Researcher: Which surface does this 74-residue minibinder cover on ribonuclease P protein component 2 from a Candidatus Bathyarchaeota archaeon?

Target: MRDKVRRRYFALKIDSNEKISQKEFMDAVWETILRLYGEYGASKMGLTLINYDADKGLAIIRATHTEIDKFRAAIAFITGMAAKPAAVRIITVSGTLKALHKKIGIKTH

Starting binder: MTLEEVRHLYRLRKINWEQGIKYAGIVIKKLIHSGDEEDQATVKRLRSELKELKKMLKEAKAILKILEAKDENQ

Computed backbone of the complex, before any changes:
């Protein structure tokens, strides 16, 4: 039969001179995804916010592995958040949270 | 923002927008021959967005060149 759906975990850095809240970040992500891909494309992404640290400007998002290119494009098309100057970049991508945390040096609580 | 913070932002923007052009192109290539109307709508949206992103990238490169020249002279 077919392989089970695989997921990918993205570590993202939000660079801004202002603190960006979780809501401000996710609103910008969803606005961009809906603008590029519509409701249909958005529904296929399998996006889940796993973790958000506003003080460090770090986010972890899970997406369906087949939608990686769409997600990478969408992140690159984010030009601002709540009218604040900001850049979002993908630090790294991994198949598991454990591997992701090791690559970015986050210690679990 | 400090001058170094602005310079850093524009370096990140350049890298990001270069990657955005790459990945949007990959998505368009995958969808361009699809018979699905939603996929064709996505191609149309991405082409429009790419036009704007390429313009923004050109501007960012020009700004970054100025900012890095100031760093060397100041």
């Amino acid at each position: 039969m077919r392989d089970k759906v695989r997921r990918r975990y993205f570590a993202l850095k939000i660079d801004s001179n202002e603190k960006i809240s979780q809501k401000e970040f996710m609103d910008a992500v969803w606005e961009t995804i809906l603008r590029l891909y519509g409701e249909y494309g958005a529904s296929k992404m399998g996006l889940t916010l796993i973790n958000y640290d506003a003080d460090k400007g770090l986010a972890i998002i899970r997406a369906t592995h087949t939608e990686i290119d769409k997600f990478r494009a969408a992140i690159a098309f984010i030009t601002g958040m709540a009218a604040k100057p900001a850049a979002v970049r993908i630090i790294t991508v991994s198949g598991t949270l454990k591997a992701l945390h090791k690559k970015i040096g986050i210690k679990t609580h | 923002m400090t001058l170094e913070e602005v310079r850093h932002l524009y370096r990140l923007r350049k890298i990001n927008w270069e990657q955005g052009i790459k990945y949007a192109g990959i998505v368009i290539k995958k969808l361009i021959h699809s018979g699905d109307e939603e996929d064709q709508a996505t191609v149309k949206r991405l082409r429009s967005e790419l036009k704007e992103l390429k313009k923004m990238l050109k501007e960012a490169k020009a700004i970054l060149k100025i900012l890095e020249a100031k760093d060397e002279n100041q």

Modeller: Its two helices cover the target's helical patches around L36 and from D69 to F77, plus strands carrying D15 and A87 to R89. The structures are computed, so every binding effect is a prediction, not a measurement. Each step is compared with the template, the best design so far.

Researcher: Take N16→D + L50→I + L53→N. N16 hydrogen-bonds to the target's V88 backbone; L53 rests on target F77, which L50 grazes. What is the expected outcome?

Modeller: Likely impaired. D16 loses the hydrogen bond, a plausible cost, though the changes aren't separated. N53 still meets target F77, while I50 has no stable contact.

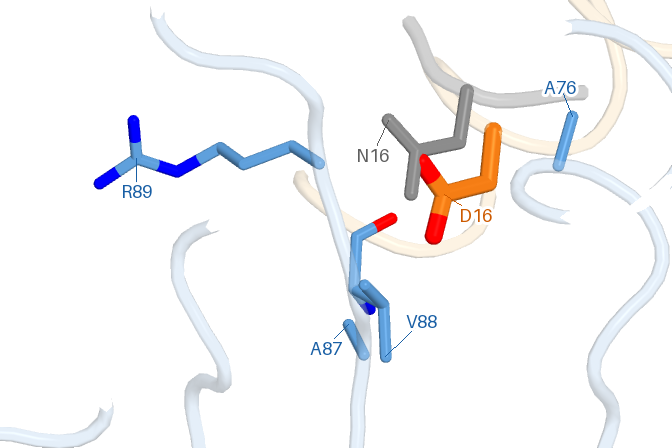
N16→D by target A76, A87, V88 and R89, with the old side chain gray, the new orange and target residues blue. Here and below, any dashes link polar atoms that lie close in one sampled model; the text counts only contacts that most of the models share.

Researcher: What happens with L12→K + D36→N + E49→D? On the target, L12 touches D15 and A87, D36 skims Y40, and E49 salt-bridges R35 while lying against L36 and F77.

Modeller: Binding probably deteriorates sharply. D49 keeps the bridge, but K12 sits near the target's positive R89, so repulsion may contribute.

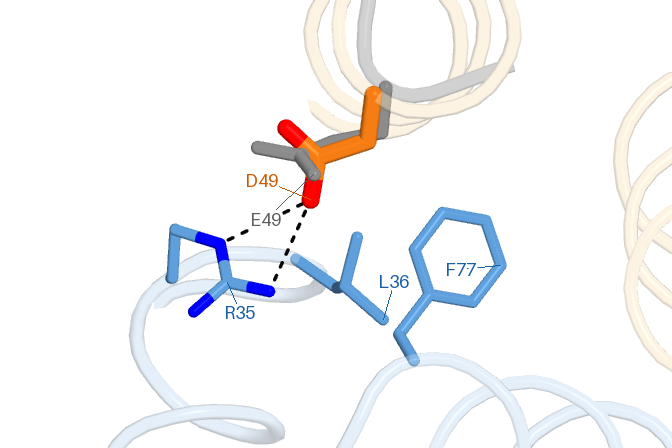
E49→D by target R35, L36 and F77.

Researcher: Y23 lies against target D69, R72 and A73. Would Y23→F bind less well?

Modeller: No, about as well in the prediction, so the template stays. F23 keeps those contacts, suggesting the hydroxyl is dispensable.

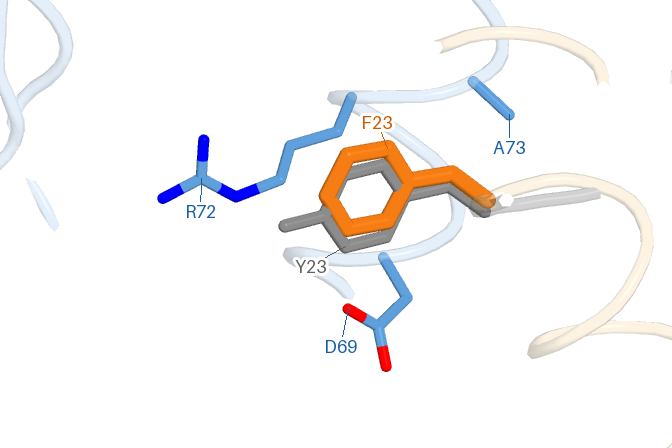
Y23→F by target D69, R72 and A73.

Researcher: Is L9→V + L12→F + L46→K a help, a hindrance or neither? On the target, L9 brushes P85 to A87, L12 meets D15 and A87, and L46 meets L36 and Y37.

Modeller: A major predicted hindrance. The binder cannot be placed reliably, so its contacts are unknown. Lysine's charge on a hydrophobic patch is one possible cause.

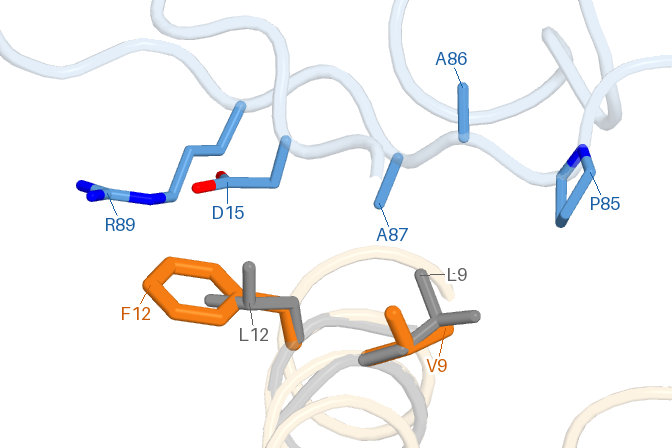
L12→F and L9→V, laid onto the template's pose, by target D15, P85, A86, A87 and R89.

Researcher: Does it bind better with L46→Y, replacing the leucine against target L36 and Y37?

Modeller: No, it is predicted to be far worse. Yet Y46 keeps both contacts, hydrogen-bonds to target Y37 and reaches target A73 and F77. The contacts don't explain the loss; perhaps the ring is too bulky.

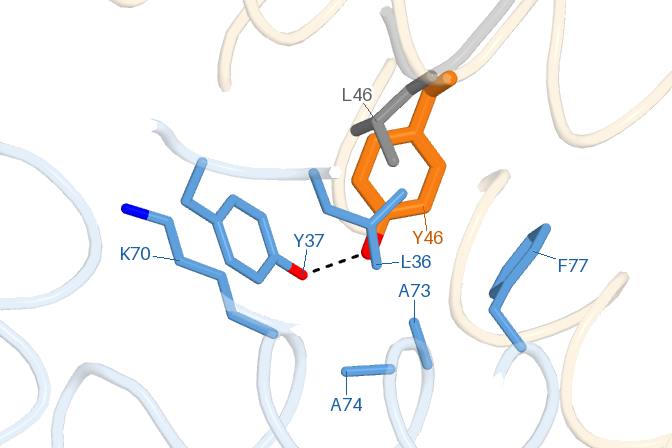
L46→Y by target L36, Y37, A73 and F77.

Researcher: Would L12→K + A24→L + L46→Q bind any differently? On the target, L12 touches D15 and A87, A24 touches F77, and L46 touches L36 and Y37.

Modeller: Yes, much more weakly, as modelled. K12 salt-bridges target D15, but Q46 loses target L36, and binder E38, T42 and R45 lose contacts too. A polar residue at 46 may loosen the second helix.

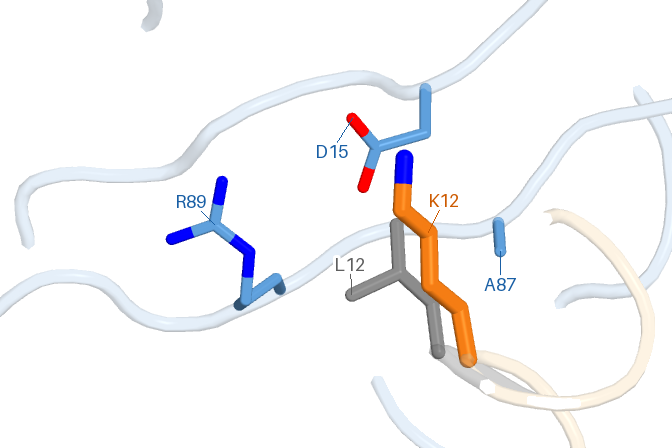
L12→K by target D15, A87 and R89.

Researcher: What is expected of E49→D alone, at the contact with target R35, L36 and F77?

Modeller: Likely impaired relative to the template. The contacts and salt bridge persist, so they offer no explanation. Aspartate, one carbon shorter, may make them with poorer geometry.

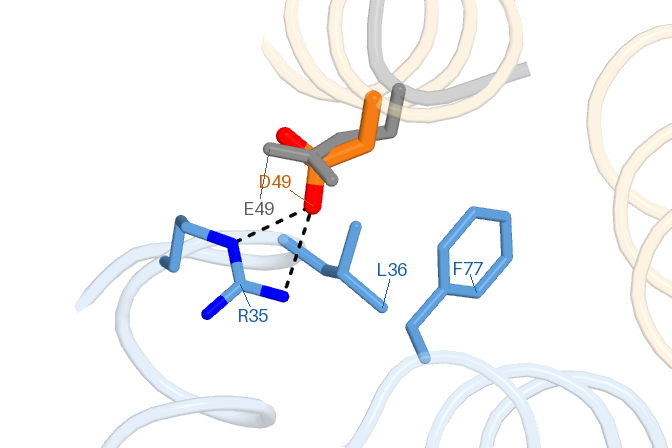
E49→D by target R35, L36 and F77.

Researcher: What happens with M1→I + E38→L + R45→D? The old residues touch target N17, Y40 and L36, respectively.

Modeller: Binding probably deteriorates greatly. I1 and L38 keep their partners, but D45 hardly reaches target L36, and binder T42 loses target Y37. Arginine's long chain may be missed, though its effect isn't isolated.

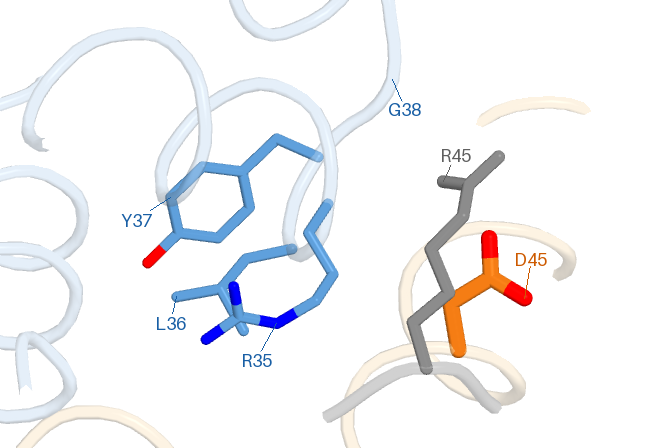
R45→D by target R35, L36, Y37 and G38.

Researcher: Would R11→E + T42→E + E59→K bind less well? Only T42 has a stable partner, target Y37.

Modeller: No, probably about as well, and the changes aren't kept. E42 retains that contact and salt-bridges target K70. The cost of stripping water from the charges may offset the gain.

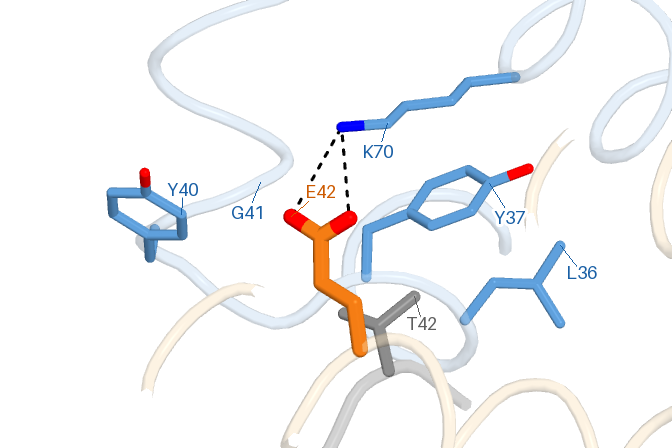
T42→E by target Y37, Y40 and K70.

Researcher: Your verdict on M1→Q + G20→Y + Y23→R? On the target, M1 meets N17, G20 skims A76 and F77, and Y23 covers D69, R72 and A73.

Modeller: A predicted hindrance. Q1 loses its contact, while Y20 reaches target L36, A73 and F77. R23 salt-bridges target D69 but approaches target R72, where repulsion could undo the benefit.

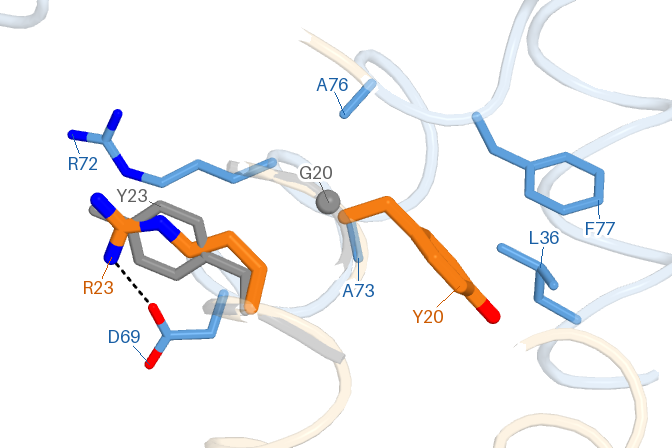
Y23→R and G20→Y by target L36, D69, R72, A73 and F77.

Researcher: Is binding better with A24→P + E49→L + L50→F? All three old residues touch target F77, L50 only faintly, and E49 also meets target R35 and L36.

Modeller: No, far worse in the prediction. L49 cannot form the salt bridge. P24 adds a contact with target A73, but proline lacks the backbone NH a helix uses and may distort it. Either could contribute.

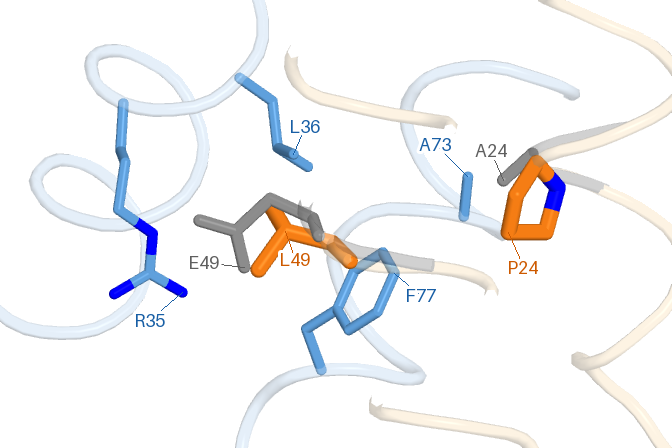
E49→L and A24→P by target R35, L36, A73 and F77.

Researcher: Would N16→R + L46→H + L53→M bind differently? On the target, N16 bonds to the V88 backbone, L46 meets L36 and Y37, and L53 meets F77.

Modeller: Yes, far weaker binding is expected. No dependable pose emerges, so a lost hydrogen bond or a poorly fitting histidine is only a guess.

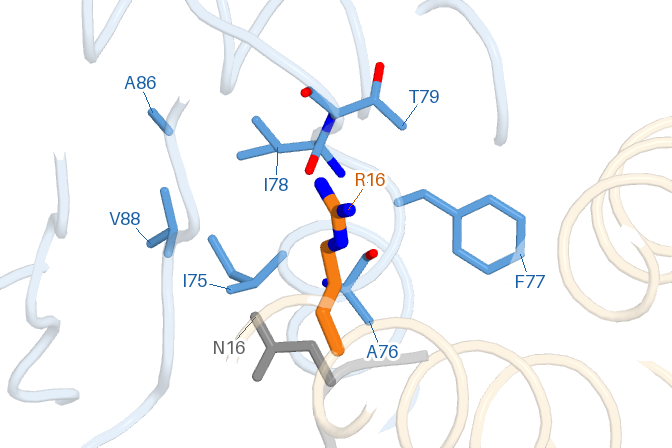
N16→R, laid onto the template's pose, by target A76, F77, T79 and V88.

Researcher: L50 only grazes target F77. What is the expected outcome of L50→F alone?

Modeller: Likely impaired. F50 makes the same faint contact, which leaves the loss unexplained. The larger ring might disturb the binder's own packing.

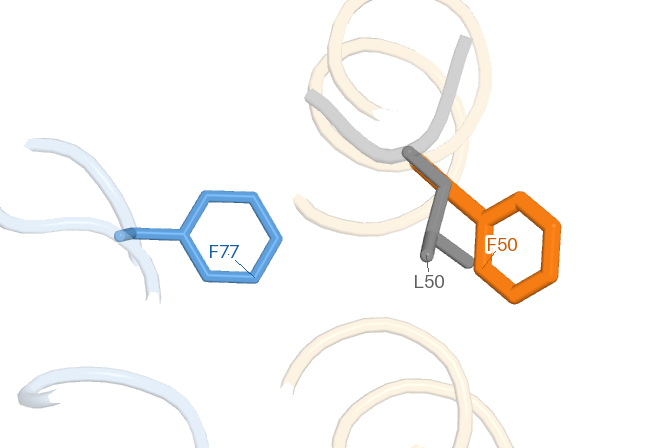
L50→F by target F77.

Researcher: What happens with L46→M, where leucine lies against target L36 and Y37?

Modeller: Binding probably stays level, and the template keeps leucine. M46 retains only target Y37, which binder R45 now touches too. Flexible, nonpolar methionine seems to fit where tyrosine does not.

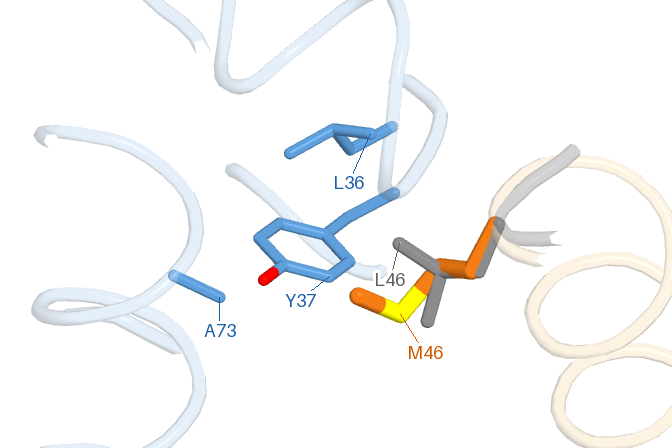
L46→M by target L36, Y37 and A73.

Researcher: L53 rests on target F77. Would L53→A bind less well?

Modeller: No, it is predicted to bind better, and it becomes the template. A53 still touches target F77. Binder N16 gains target A76, while E49 loses its packing against target R35. A smaller side chain may let the binder settle more comfortably.

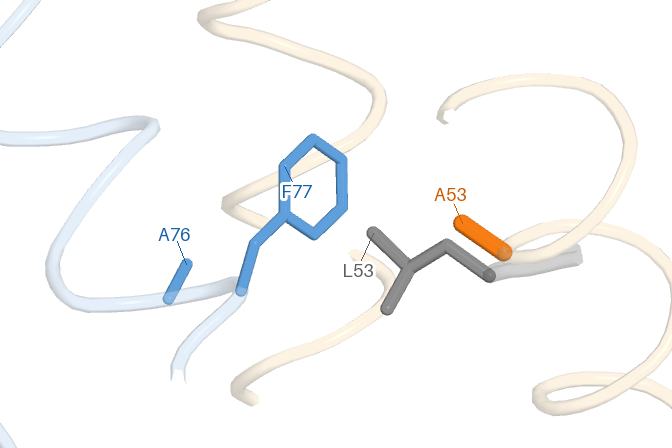
L53→A by target A76 and F77.

Researcher: Is Y23→N a help, a hindrance or neither, given the ring's contacts with target D69, R72 and A73?

Modeller: A hindrance, as modelled. N23 keeps target R72 and A73 but loses D69. Since phenylalanine is tolerated, the ring's reach probably matters.

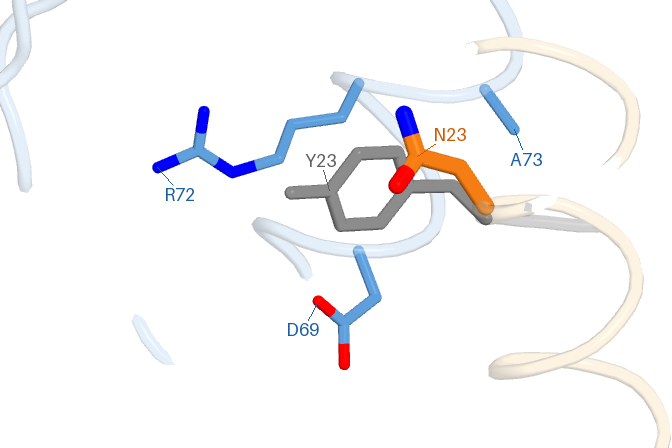
Y23→N by target D69, R72 and A73.

Researcher: Does I21→V + Y23→H + T42→M bind better? On the target, I21 brushes F77, Y23 covers D69, R72 and A73, and T42 meets Y37.

Modeller: No, probably worse. H23 hydrogen-bonds to target D69 and M42 adds target Y40, G41 and K70, but binder E49 loses target F77. That loss or the smaller ring may outweigh the additions.

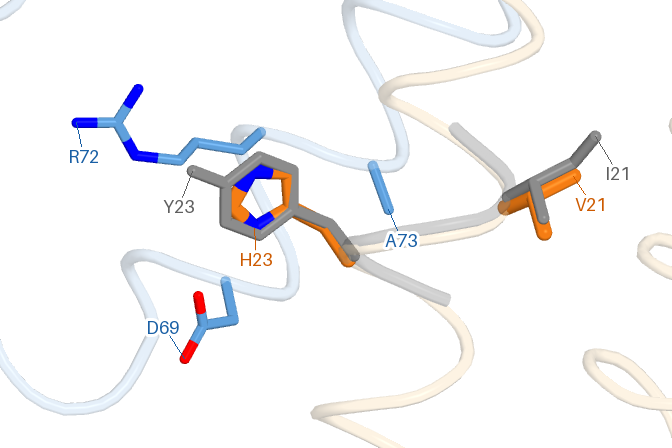
Y23→H and I21→V with target D69, R72 and A73.

Researcher: Would R13→Y + W17→F + M56→K bind any differently? W17 lies against target F77; the others have no lasting target contact.

Modeller: Yes, more strongly in the prediction, and all three join the template. Y13 hydrogen-bonds to the target's T79 backbone and lies against T79 and A87. F17 touches target F77 and T79, binder L12 gains target R89, and K56 has no stable partner. The added grip around the target's T79 loop is a likely reason, though no change is isolated.

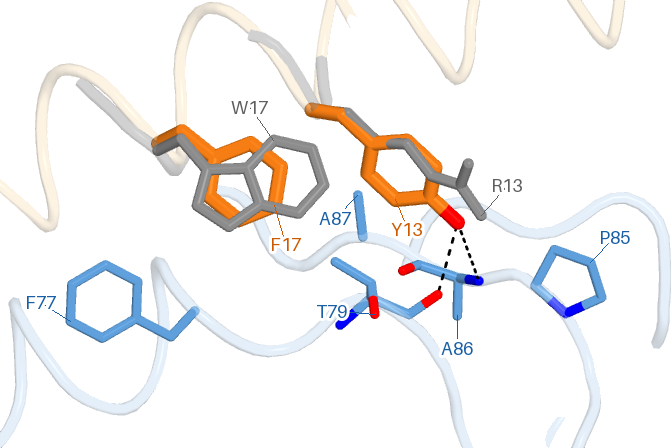
R13→Y and W17→F by target F77, T79 and A87.

Researcher: Which design is best overall?

Modeller: The one carrying R13→Y + W17→F + L53→A + M56→K. It is predicted to bind better than the start, with a confidently modelled interface.

Final binder: MTLEEVRHLYRLYKINFEQGIKYAGIVIKKLIHSGDEEDQATVKRLRSELKEAKKKLKEAKAILKILEAKDENQ

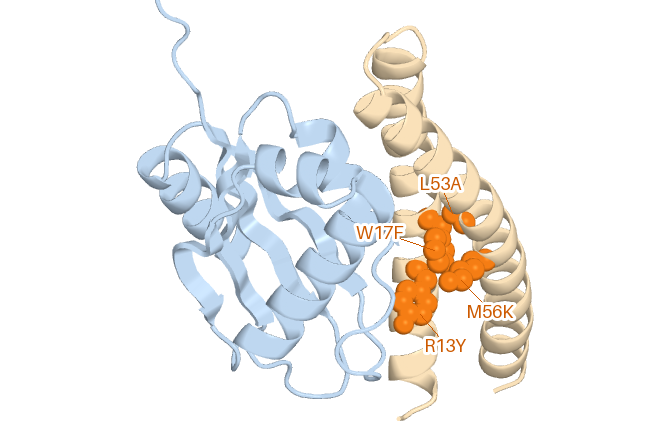
The final complex, with the target pale blue, the binder pale orange and side chains that differ from the start as orange spheres.

Researcher: What does this target want from a binder?

Modeller: On the first helix, the predictions favor tyrosine or phenylalanine at 23, across target D69, R72 and A73. They also favor a design with Y13 and N16 bonding to the target's backbone, F17 by target F77 and T79, and L12 on the strands, though that evidence comes from combined changes. Binder I26, V27 and K30 meet target D69 but are untested.

On the second helix, they favor leucine or methionine at 46 against target Y37, glutamate at 49 to pair with target R35, and a small alanine at 53 beside target F77.

They disfavor asparagine at 23, tyrosine at 46, aspartate at 49 and phenylalanine at 50. Combined changes also cast doubt on polar residues at 46, lysine at 12, proline at 24 and aspartate at 45. Matching each site's size and polarity appears to matter more than adding contacts.